Target, the divalent-cation tolerance protein CutA from Chromatiales: MTIEQSTIALVITTLDDPRAADELSARLLADGLIACVNQVGPVRSSYHWQGELCHDEEYQLHMKTSLERIDDLKDAIERYHPYDCPEVVILSAESSQSYSEWVQQCVQAAQ

Starting design, an 89-residue minibinder: GEELERRLRRILRILKRISERIFKKYSKDPEKFDPSFVNLAQMQIMHYLEKIEKALDEKDYRRARFLIRKLIAYINKFLRRAAEREANQ

Folding the sequences together gives this model.
């Protein structure tokens, strides 16, 4: 048994509309690119925009997928995400064997 | 005051009309523009419009003006993204 068999990808992206977050989630699930997603929020985001310090209320999507689907997921987020330069943060994470197997089954590419 | 709010609400009406034209234009050709790309952009624009209206209802004119600037910037960026995708078809 290798560490890769119990490893999943945790991918985080952020939106300021929880309804759009639900719509993006539904599309990525329907495409078989993620096994599940948690919508976490509201969070208070702080950043500079055009020289001004800004604060927004946002929602994070915590998406679980296999390492093999990361590039496809990144491409889909770039295609569908309403932001011009969306946050896309990718973490490798150790998981239980049964959970990682479930994730891989959910996102297997069709033959 | 009343004059500032009247002016900002006029701008809001113009942005709502621009948004309707954008959606109408980019929804007509789903083979050229992915429906999810268009729908999610429309949802983002509508979200800005809702926040602007709420700020005006609350008499928070500084926030309403700030949100109007963000929406205009967003619309311009969306139009660039859409033009890039049209050129790649």
């Amino acid at each position: 048994m290798t560490i890769e068999q119990s490893t999943i990808a945790l991918v985080i992206t952020t939106l300021d509309d929880p309804r759009a977050a639900d719509e993006l989630s539904a599309r990525l699930l329907a495409d078989g690119l993620i096994a599940c997603v948690n919508q976490v929020g509201p969070v208070r985001s702080s950043y500079h925009w055009q020289g001004e310090l800004c604060h927004d209320e946002e929602y994070q999507l915590h998406m679980k997928t296999s390492l093999e689907r990361i590039d496809d997921l990144k491409d889909a987020i770039e295609r569908y995400h309403p932001y011009d330069c969306p946050e896309v943060v990718i973490l490798s994470a150790e998981s239980s064997q049964s959970y990682s197997e479930w994730v891989q089954q959910c996102v297997q590419a069709a033959q | 005051g009343e004059e500032l709010e009247r002016r900002l609400r006029r701008i809001l009406r113009i942005l709502k009309r621009i948004s309707e034209r954008i959606f109408k234009k980019y929804s007509k050709d789903p083979e050229k523009f992915d429906p999810s790309f268009v729908n999610l952009a429309q949802m983002q624009i509508m979200h800005y419009l809702e926040k602007i209206e709420k700020a005006l209802d609350e008499k928070d004119y500084r926030r309403a003006r700030f949100l109007i600037r963000k929406l205009i910037a967003y619309i311009n960026k969306f139009l660039r993204r859409a033009a890039e995708r049209e050129a790649n078809q």

The site on the target has a helical side, running from Asp16 to Arg27 and from Glu78 into the loop ending at Asp84, and a strand side spanning Tyr47 to Asp56. Binder helix 2 lies on the helical side, while helix 3 extends from the strands to the target's Pro82 loop. All structures and effects on binding described here come from computation, not from experiment. Each variant is built on, and compared with, the best design so far, called the baseline. Mutations always refer to the binder.

## Variant 1: Leu40Gln

Leu40, in helix 2, packs against target Ala20, Glu23, Leu24, Tyr80 and Pro82. With glutamine here, the design is expected to be a much weaker binder. No reliable bound arrangement emerges, probably because a polar amide is poorly suited to this largely hydrophobic patch.

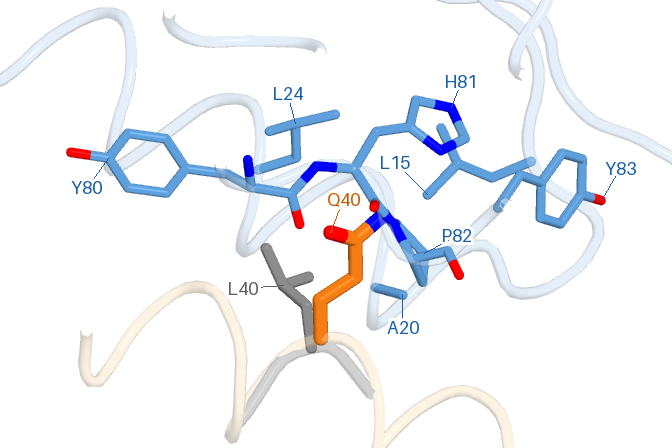
Leu40Gln, laid onto the earlier design's pose near target Ala20, Leu24, Tyr80 and Pro82, with the old side chain gray, the new one orange and target residues blue. Dashes in these pictures mark polar contacts in a single prediction; only those that persist from model to model count as bonds in the text.

## Variant 2: Asp34Asn/Phe37Arg

Asp34, in the loop before helix 2, forms a salt bridge with target Arg27 and rests on Tyr80; Phe37 only grazes target Arg79 and Tyr80. The pair is expected to reduce affinity sharply, and the binder's placement becomes uncertain. Removing an acid and adding a base near target arginines may both be costly.

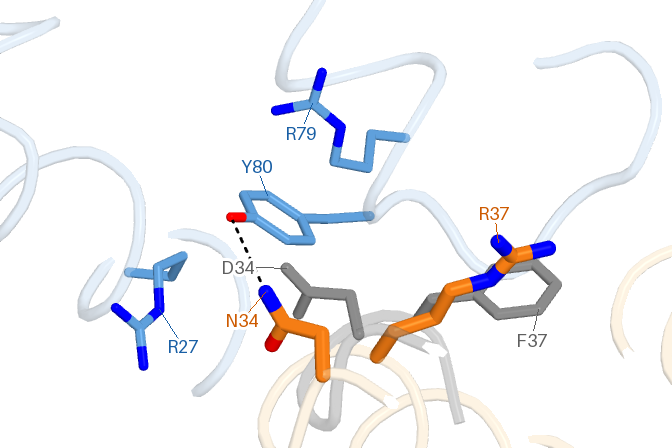
Asp34Asn/Phe37Arg beside target Arg27, Arg79 and Tyr80.

## Variant 3: Lys70Trp

Lys70, in helix 3, hydrogen-bonds to target Tyr47, lies against Trp49 and pairs with Asp56. Tryptophan is expected to give a far weaker binder. The model finds no dependable pose, plausibly because a bulky, neutral ring cannot replace a flexible chain with a charged tip.

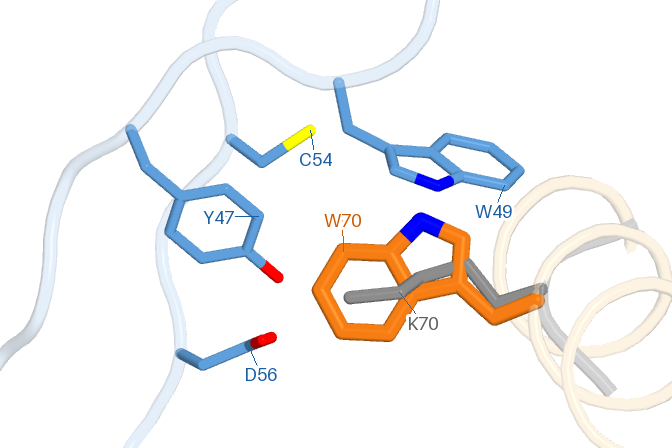
Lys70Trp, laid onto the earlier design's pose, with target Tyr47, Trp49 and Asp56.

## Variant 4: Tyr48Ile/Lys70Arg/Arg85Asn

Tyr48, in helix 2, has no stable target contact. Lys70 engages target Tyr47, Trp49 and Asp56, and Arg85, late in helix 3, hydrogen-bonds to the backbone of target Glu78 and Arg79. The combination is expected to reduce affinity. Without a trustworthy pose, the loss cannot be traced to any one mutation.

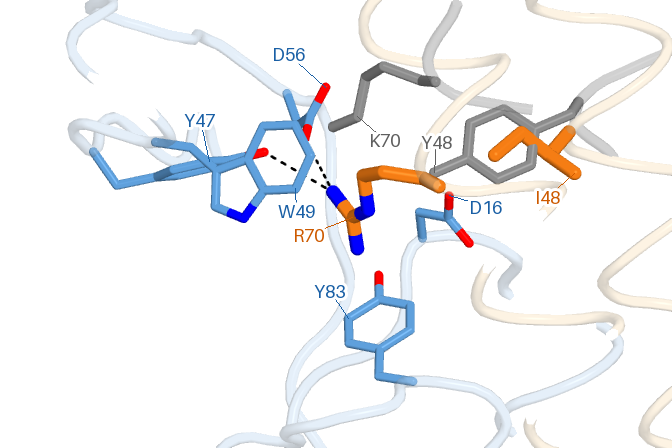
Lys70Arg and Tyr48Ile among target Asp16, Tyr47, Trp49, Asp56 and Tyr83.

## Variant 5: Leu40Ile/Met46Glu/Tyr74Arg

Leu40 occupies the hydrophobic patch, Met46 in helix 2 makes no lasting contact, and Tyr74 in helix 3 packs on target Pro82 and hydrogen-bonds to its backbone. This variant is expected to be a stronger binder and becomes the baseline.

Ile40 keeps the patch contacts except Ala20, Arg74 lies against target Tyr83, and Glu46 has no steady partner. Binder Asp34 and Tyr48 gain hydrogen bonds to target Tyr80 and Asp16, respectively. A modest reseating of the interface may explain the gain, though no single mutation can be credited.

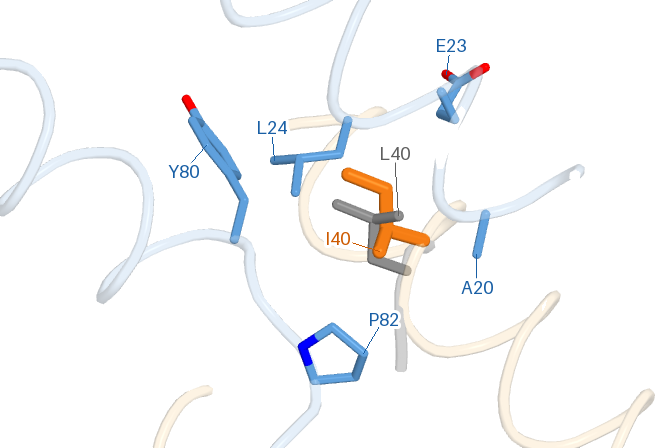
Leu40Ile with target Ala20, Glu23, Leu24, Tyr80 and Pro82.

## Variant 6: Asp34Ser/Ile40His/His47Leu

Asp34 bonds with target Arg27 and Tyr80, and Ile40 sits in the hydrophobic patch. His47, in helix 2, hydrogen-bonds to the backbone of target Asp16 and touches Asp17. Together the mutations are expected to reduce affinity greatly, leaving the complex poorly defined. A polar residue at position 40 is again suspect, but so are the lost polar bonds on either side.

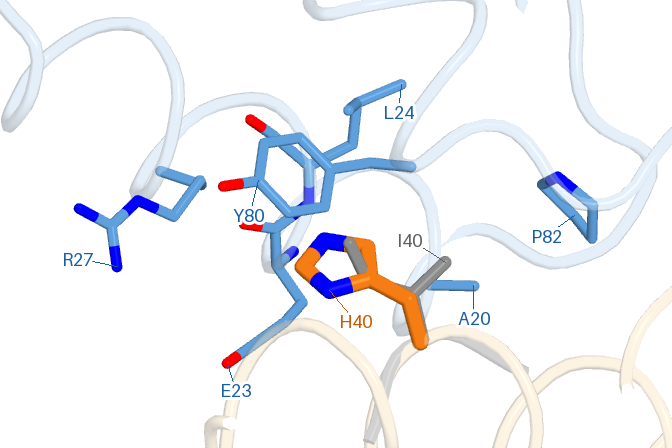
Ile40His, laid onto the earlier design's pose, near target Leu24, Tyr80 and Pro82.

## Variant 7: Asp34Met/Ala73Tyr/Lys77Arg

Asp34 holds target Arg27 and Tyr80. In helix 3, Ala73 has no persistent contact, while Lys77 packs on target Tyr83 and Asp84 and bonds to the Tyr83 backbone. A weaker binder is expected. Its pose is unresolved, so the lost acid and the added bulk both remain possible causes.

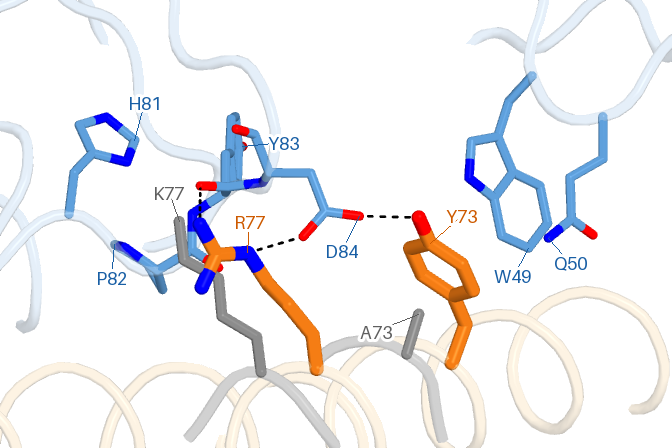
Lys77Arg and Ala73Tyr near target Trp49, Gln50, Tyr83 and Asp84.

## Variant 8: Phe66Leu/Lys70Ala/Arg74Tyr

Along helix 3, Phe66 packs on target Trp49 and Cys54, Lys70 engages Tyr47, Trp49 and Asp56, and Arg74 rests on Tyr83. These mutations are expected to make a much weaker binder, and no convincing pose results. Alanine can make none of the lysine's polar bonds, a likely but unisolated cause.

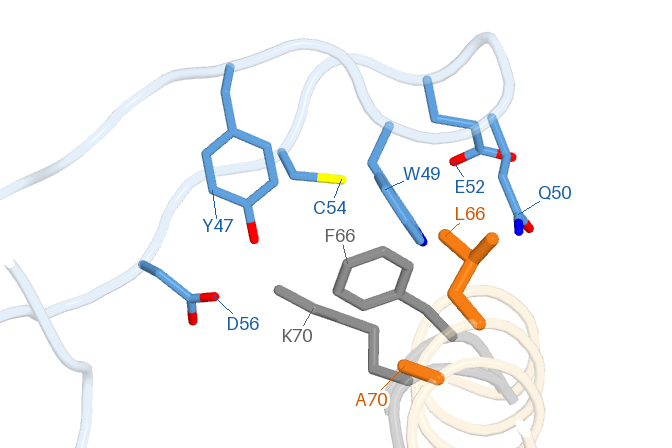
Phe66Leu and Lys70Ala facing target Tyr47, Trp49, Cys54 and Asp56.

## Variant 9: Asn39Asp/Lys70His

Asn39, in helix 2, just reaches target Glu23, and Lys70 retains its usual partners. The double mutation is expected to reduce affinity severely. The binding mode is uncertain, but aspartate may repel target Glu23, and the shorter, mostly neutral histidine is probably a poor partner for target Asp56.

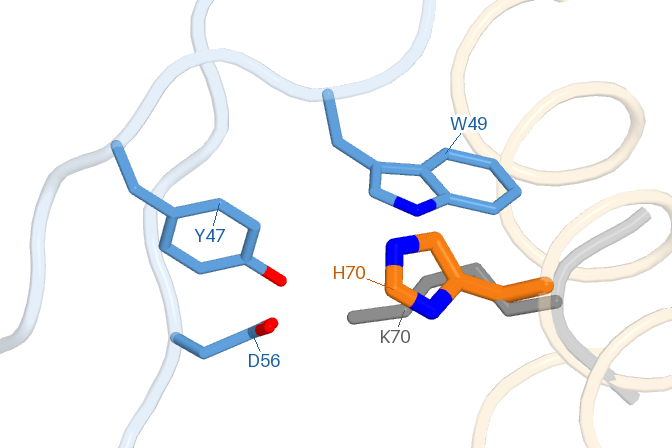
Lys70His with target Tyr47, Trp49 and Asp56.

## Variant 10: Met43Tyr

Met43, in helix 2, packs against target Ala20 and Glu23. Tyrosine is expected to enhance affinity and is carried forward.

The ring covers target Arg19 and Ala20. Nearby, binder Ser36 and Asn39 gain contact with target Glu23, and binder His47 with target Asp16. A broad, rigid ring probably fits the small alanine and the arginine's long chain better than methionine does.

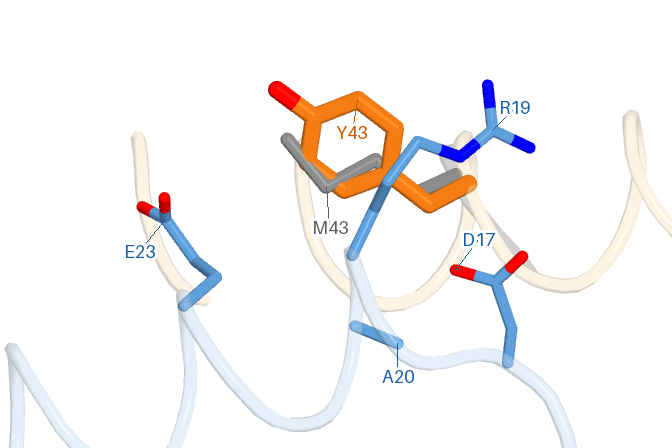
Met43Tyr over target Asp17, Arg19, Ala20 and Glu23.

## Variant 11: Tyr43Lys/Arg69Lys

Tyr43 covers target Arg19 and Ala20. Arg69, in helix 3, packs on target Trp49, hydrogen-bonds to Gln50 and forms a salt bridge with Glu52. The variant is expected to be a weaker binder.

Lys43 touches the same residues as the tyrosine but brings positive charge near target Arg19. Lys69 loses the polar bonds, suggesting that charge alone does not replace arginine's reach and geometry. Either change could be responsible.

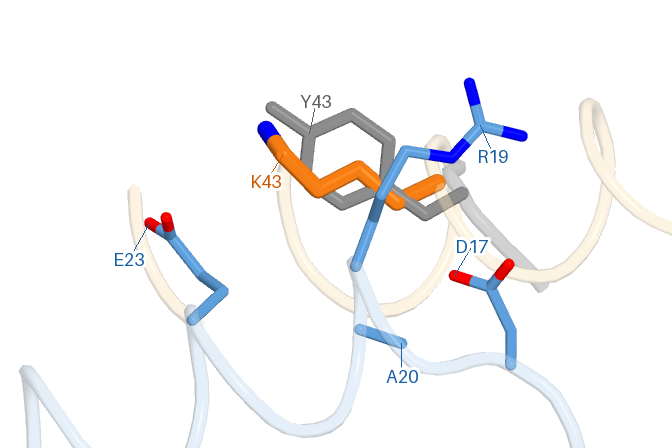
Tyr43Lys beside target Asp17, Arg19, Ala20 and Glu23.

## Variant 12: Phe66Val/Arg85Asp

Phe66 lies on target Trp49 and Cys54. Arg85 bonds to the backbone of target Arg79 but sits close to its positive charge. The pair is expected to enhance affinity, and both mutations enter the baseline.

Asp85 forms a salt bridge with target Arg79. Val66 contacts target Glu52 instead, and binder Lys70 now also packs on target Tyr47. Turning repulsion into attraction is a plausible explanation, although the valine may contribute.

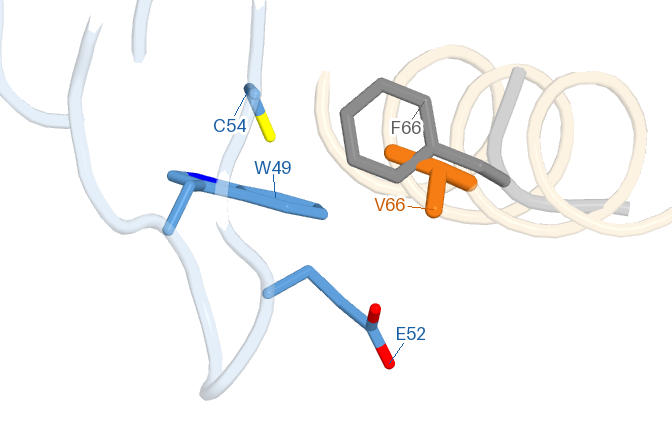
Phe66Val with target Trp49, Glu52 and Cys54.

## Variant 13: Tyr43Gly/Val66Phe

Tyr43 rests on target Arg19 and Ala20, and Val66 on target Glu52. Here a far weaker binder is expected.

Gly43 gives up that packing and may also destabilize helix 2. Phe66 returns to target Trp49 and Cys54, while binder Arg62 and Arg63 lose their bonds to target Glu52 and His55. The damage could arise on either side of the site.

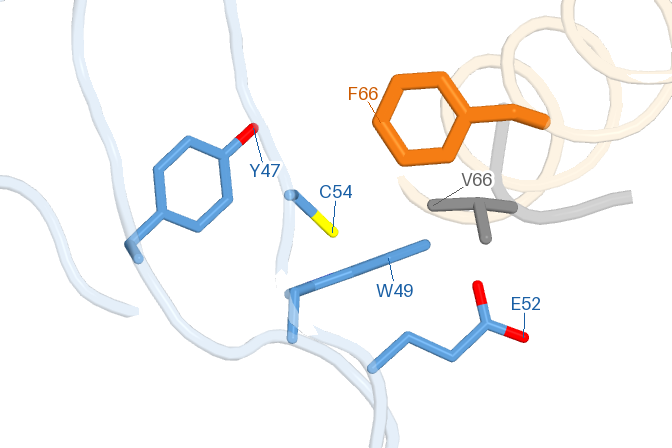
Val66Phe near target Tyr47, Trp49, Glu52 and Cys54.

## Variant 14: Phe37Ile

Phe37, early in helix 2, packs on target Tyr80. Isoleucine is expected to yield a stronger binder, and this design becomes the baseline. Ile37 contacts both target Arg79 and Tyr80, suggesting that a compact, branched side chain fits this spot more closely than a ring.

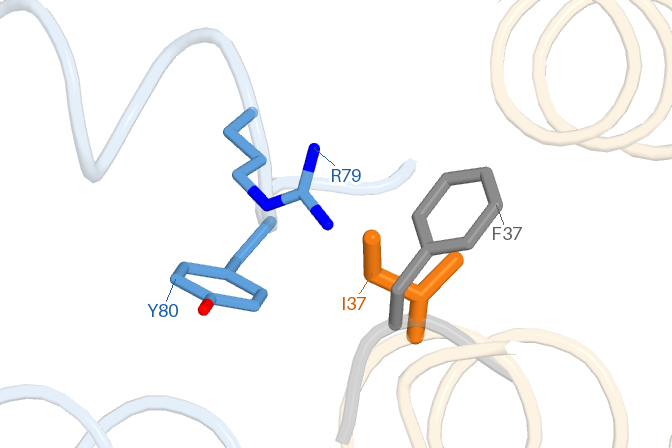
Phe37Ile against target Arg79 and Tyr80.

## Variant 15: Ser36Asp/Lys70Arg/Asp85Ser

Ser36, in helix 2, hydrogen-bonds to target Arg27 and packs on it and Tyr80. Lys70 engages target Tyr47, Trp49 and Asp56, and Asp85 pairs with target Arg79. The set is expected to reduce affinity substantially.

Asp36 pairs with target Arg27 but lies near the like charge of Glu23, and Ser85 loses its partner. Arg70 reproduces the lysine's contacts, so the other mutations offer the more visible explanations, without clearing the arginine.

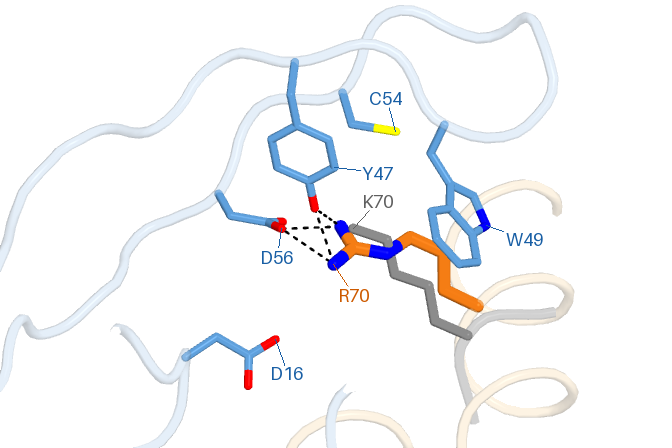
Lys70Arg with target Tyr47, Trp49 and Asp56.

## Variant 16: Tyr43Phe/Arg62Tyr/Asp85Ala

Tyr43 covers target Arg19 and Ala20. Arg62, in helix 3, pairs with target Glu52 and bonds to the Leu53 backbone, while Asp85 pairs with target Arg79. The result is expected to be a weaker binder.

Phe43 preserves the ring packing and also reaches target Glu23. Tyr62 keeps a hydrogen bond to target Glu52 but no salt bridge, and Ala85 disengages. The lost charge pairs are likelier causes than the missing hydroxyl.

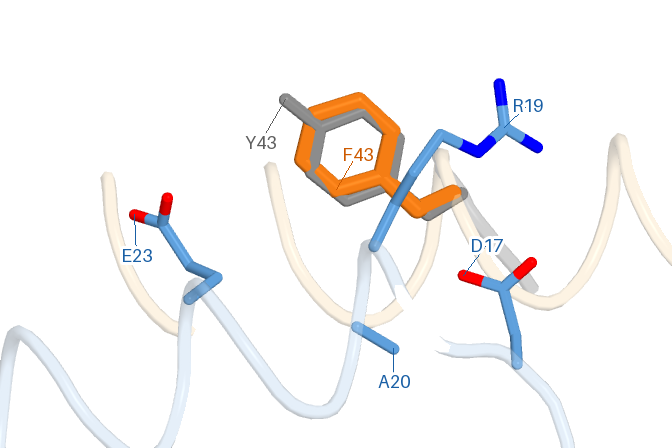
Tyr43Phe over target Asp17, Arg19, Ala20 and Glu23.

## Variant 17: Asp34Phe/Arg69Leu

In this baseline, Asp34 pairs with target Arg79 and hydrogen-bonds to Tyr80. Arg69 contacts target Trp49, the Gln50 backbone and Glu52. The two mutations are expected to reduce affinity markedly.

Phe34 only brushes target Arg79, and Leu69 retains just the Trp49 packing. Binder Arg65 picks up target Glu52, apparently without compensating. Hydrophobic side chains seem poor substitutes for these charged ones, though their separate costs are unknown.

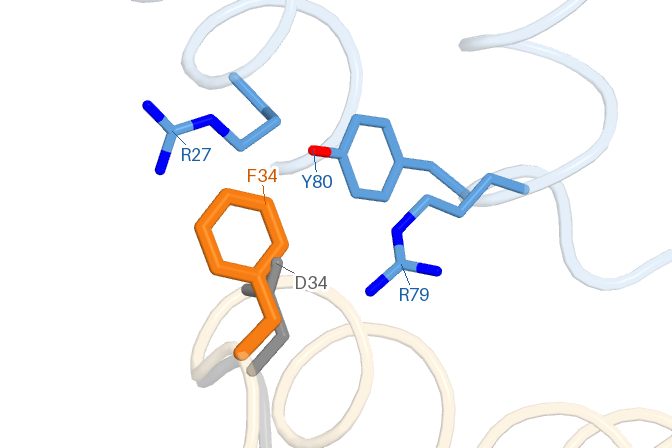
Asp34Phe near target Arg27, Arg79 and Tyr80.

## Variant 18: Arg74Asn

Arg74 packs against target Pro82 and Tyr83. Asparagine is expected to give a weaker binder. It scarcely reaches either residue, and binder Tyr48 loses target Asp16, although binder Lys51 gains salt bridges to target Asp16 and Asp56. Position 74 probably needs enough length to cover the loop.

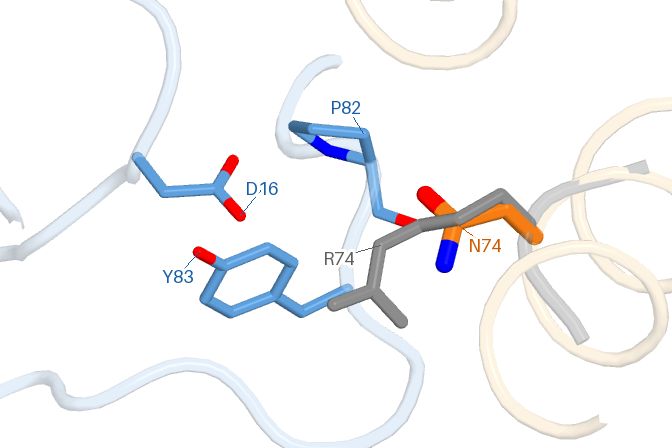
Arg74Asn with target Asp16, Pro82 and Tyr83.

## Final design

The best design is variant 14, which carries Phe37Ile/Leu40Ile/Met43Tyr/Met46Glu/Phe66Val/Tyr74Arg/Arg85Asp. It has a confidently modelled interface, in which binder Glu46 now pairs with target Arg19, and is expected to be a much stronger binder than the starting design.

Final sequence: GEELERRLRRILRILKRISERIFKKYSKDPEKFDPSIVNIAQYQIEHYLEKIEKALDEKDYRRARVLIRKLIARINKFLRRAAEDEANQ

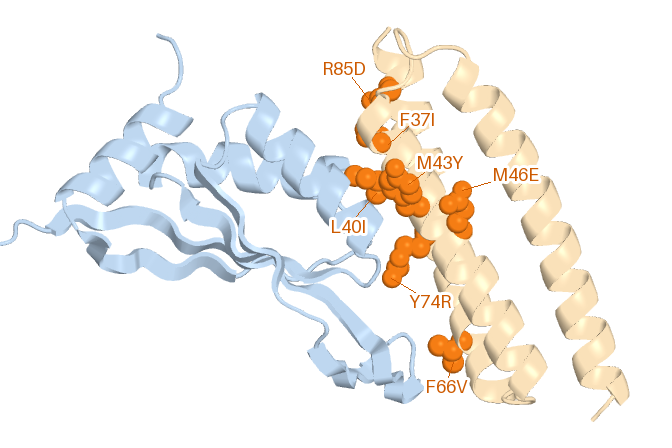
The whole final complex, with the target pale blue, the binder pale orange and side chains that differ from the start as orange spheres.

## What the target favors

On helix 2, the predictions favor an aliphatic residue at position 40 against target Leu24, Tyr80 and Pro82, isoleucine at 37 against target Arg79 and Tyr80, and tyrosine at 43 over target Arg19 and Ala20. On helix 3, they favor lysine at 70 for target Tyr47, Trp49 and Asp56, and a long side chain such as arginine at 74 for target Pro82 and Tyr83. Each of these positions is supported by a single-mutation variant.

Evidence for the surrounding residues comes only from combined mutations. It points to aspartates at binder positions 34 and 85 near target Arg79, and to arginines at 62 and 69 near target Glu52, with valine accommodated at 66.

The predictions argue against polar residues at 40, a short side chain at 74, and replacing Lys70, especially with a bulky neutral residue. More tentatively, they disfavor glycine at 43, acids at 36 or 39 beside target Glu23, and trading the peripheral salt bridges for hydrophobic bulk.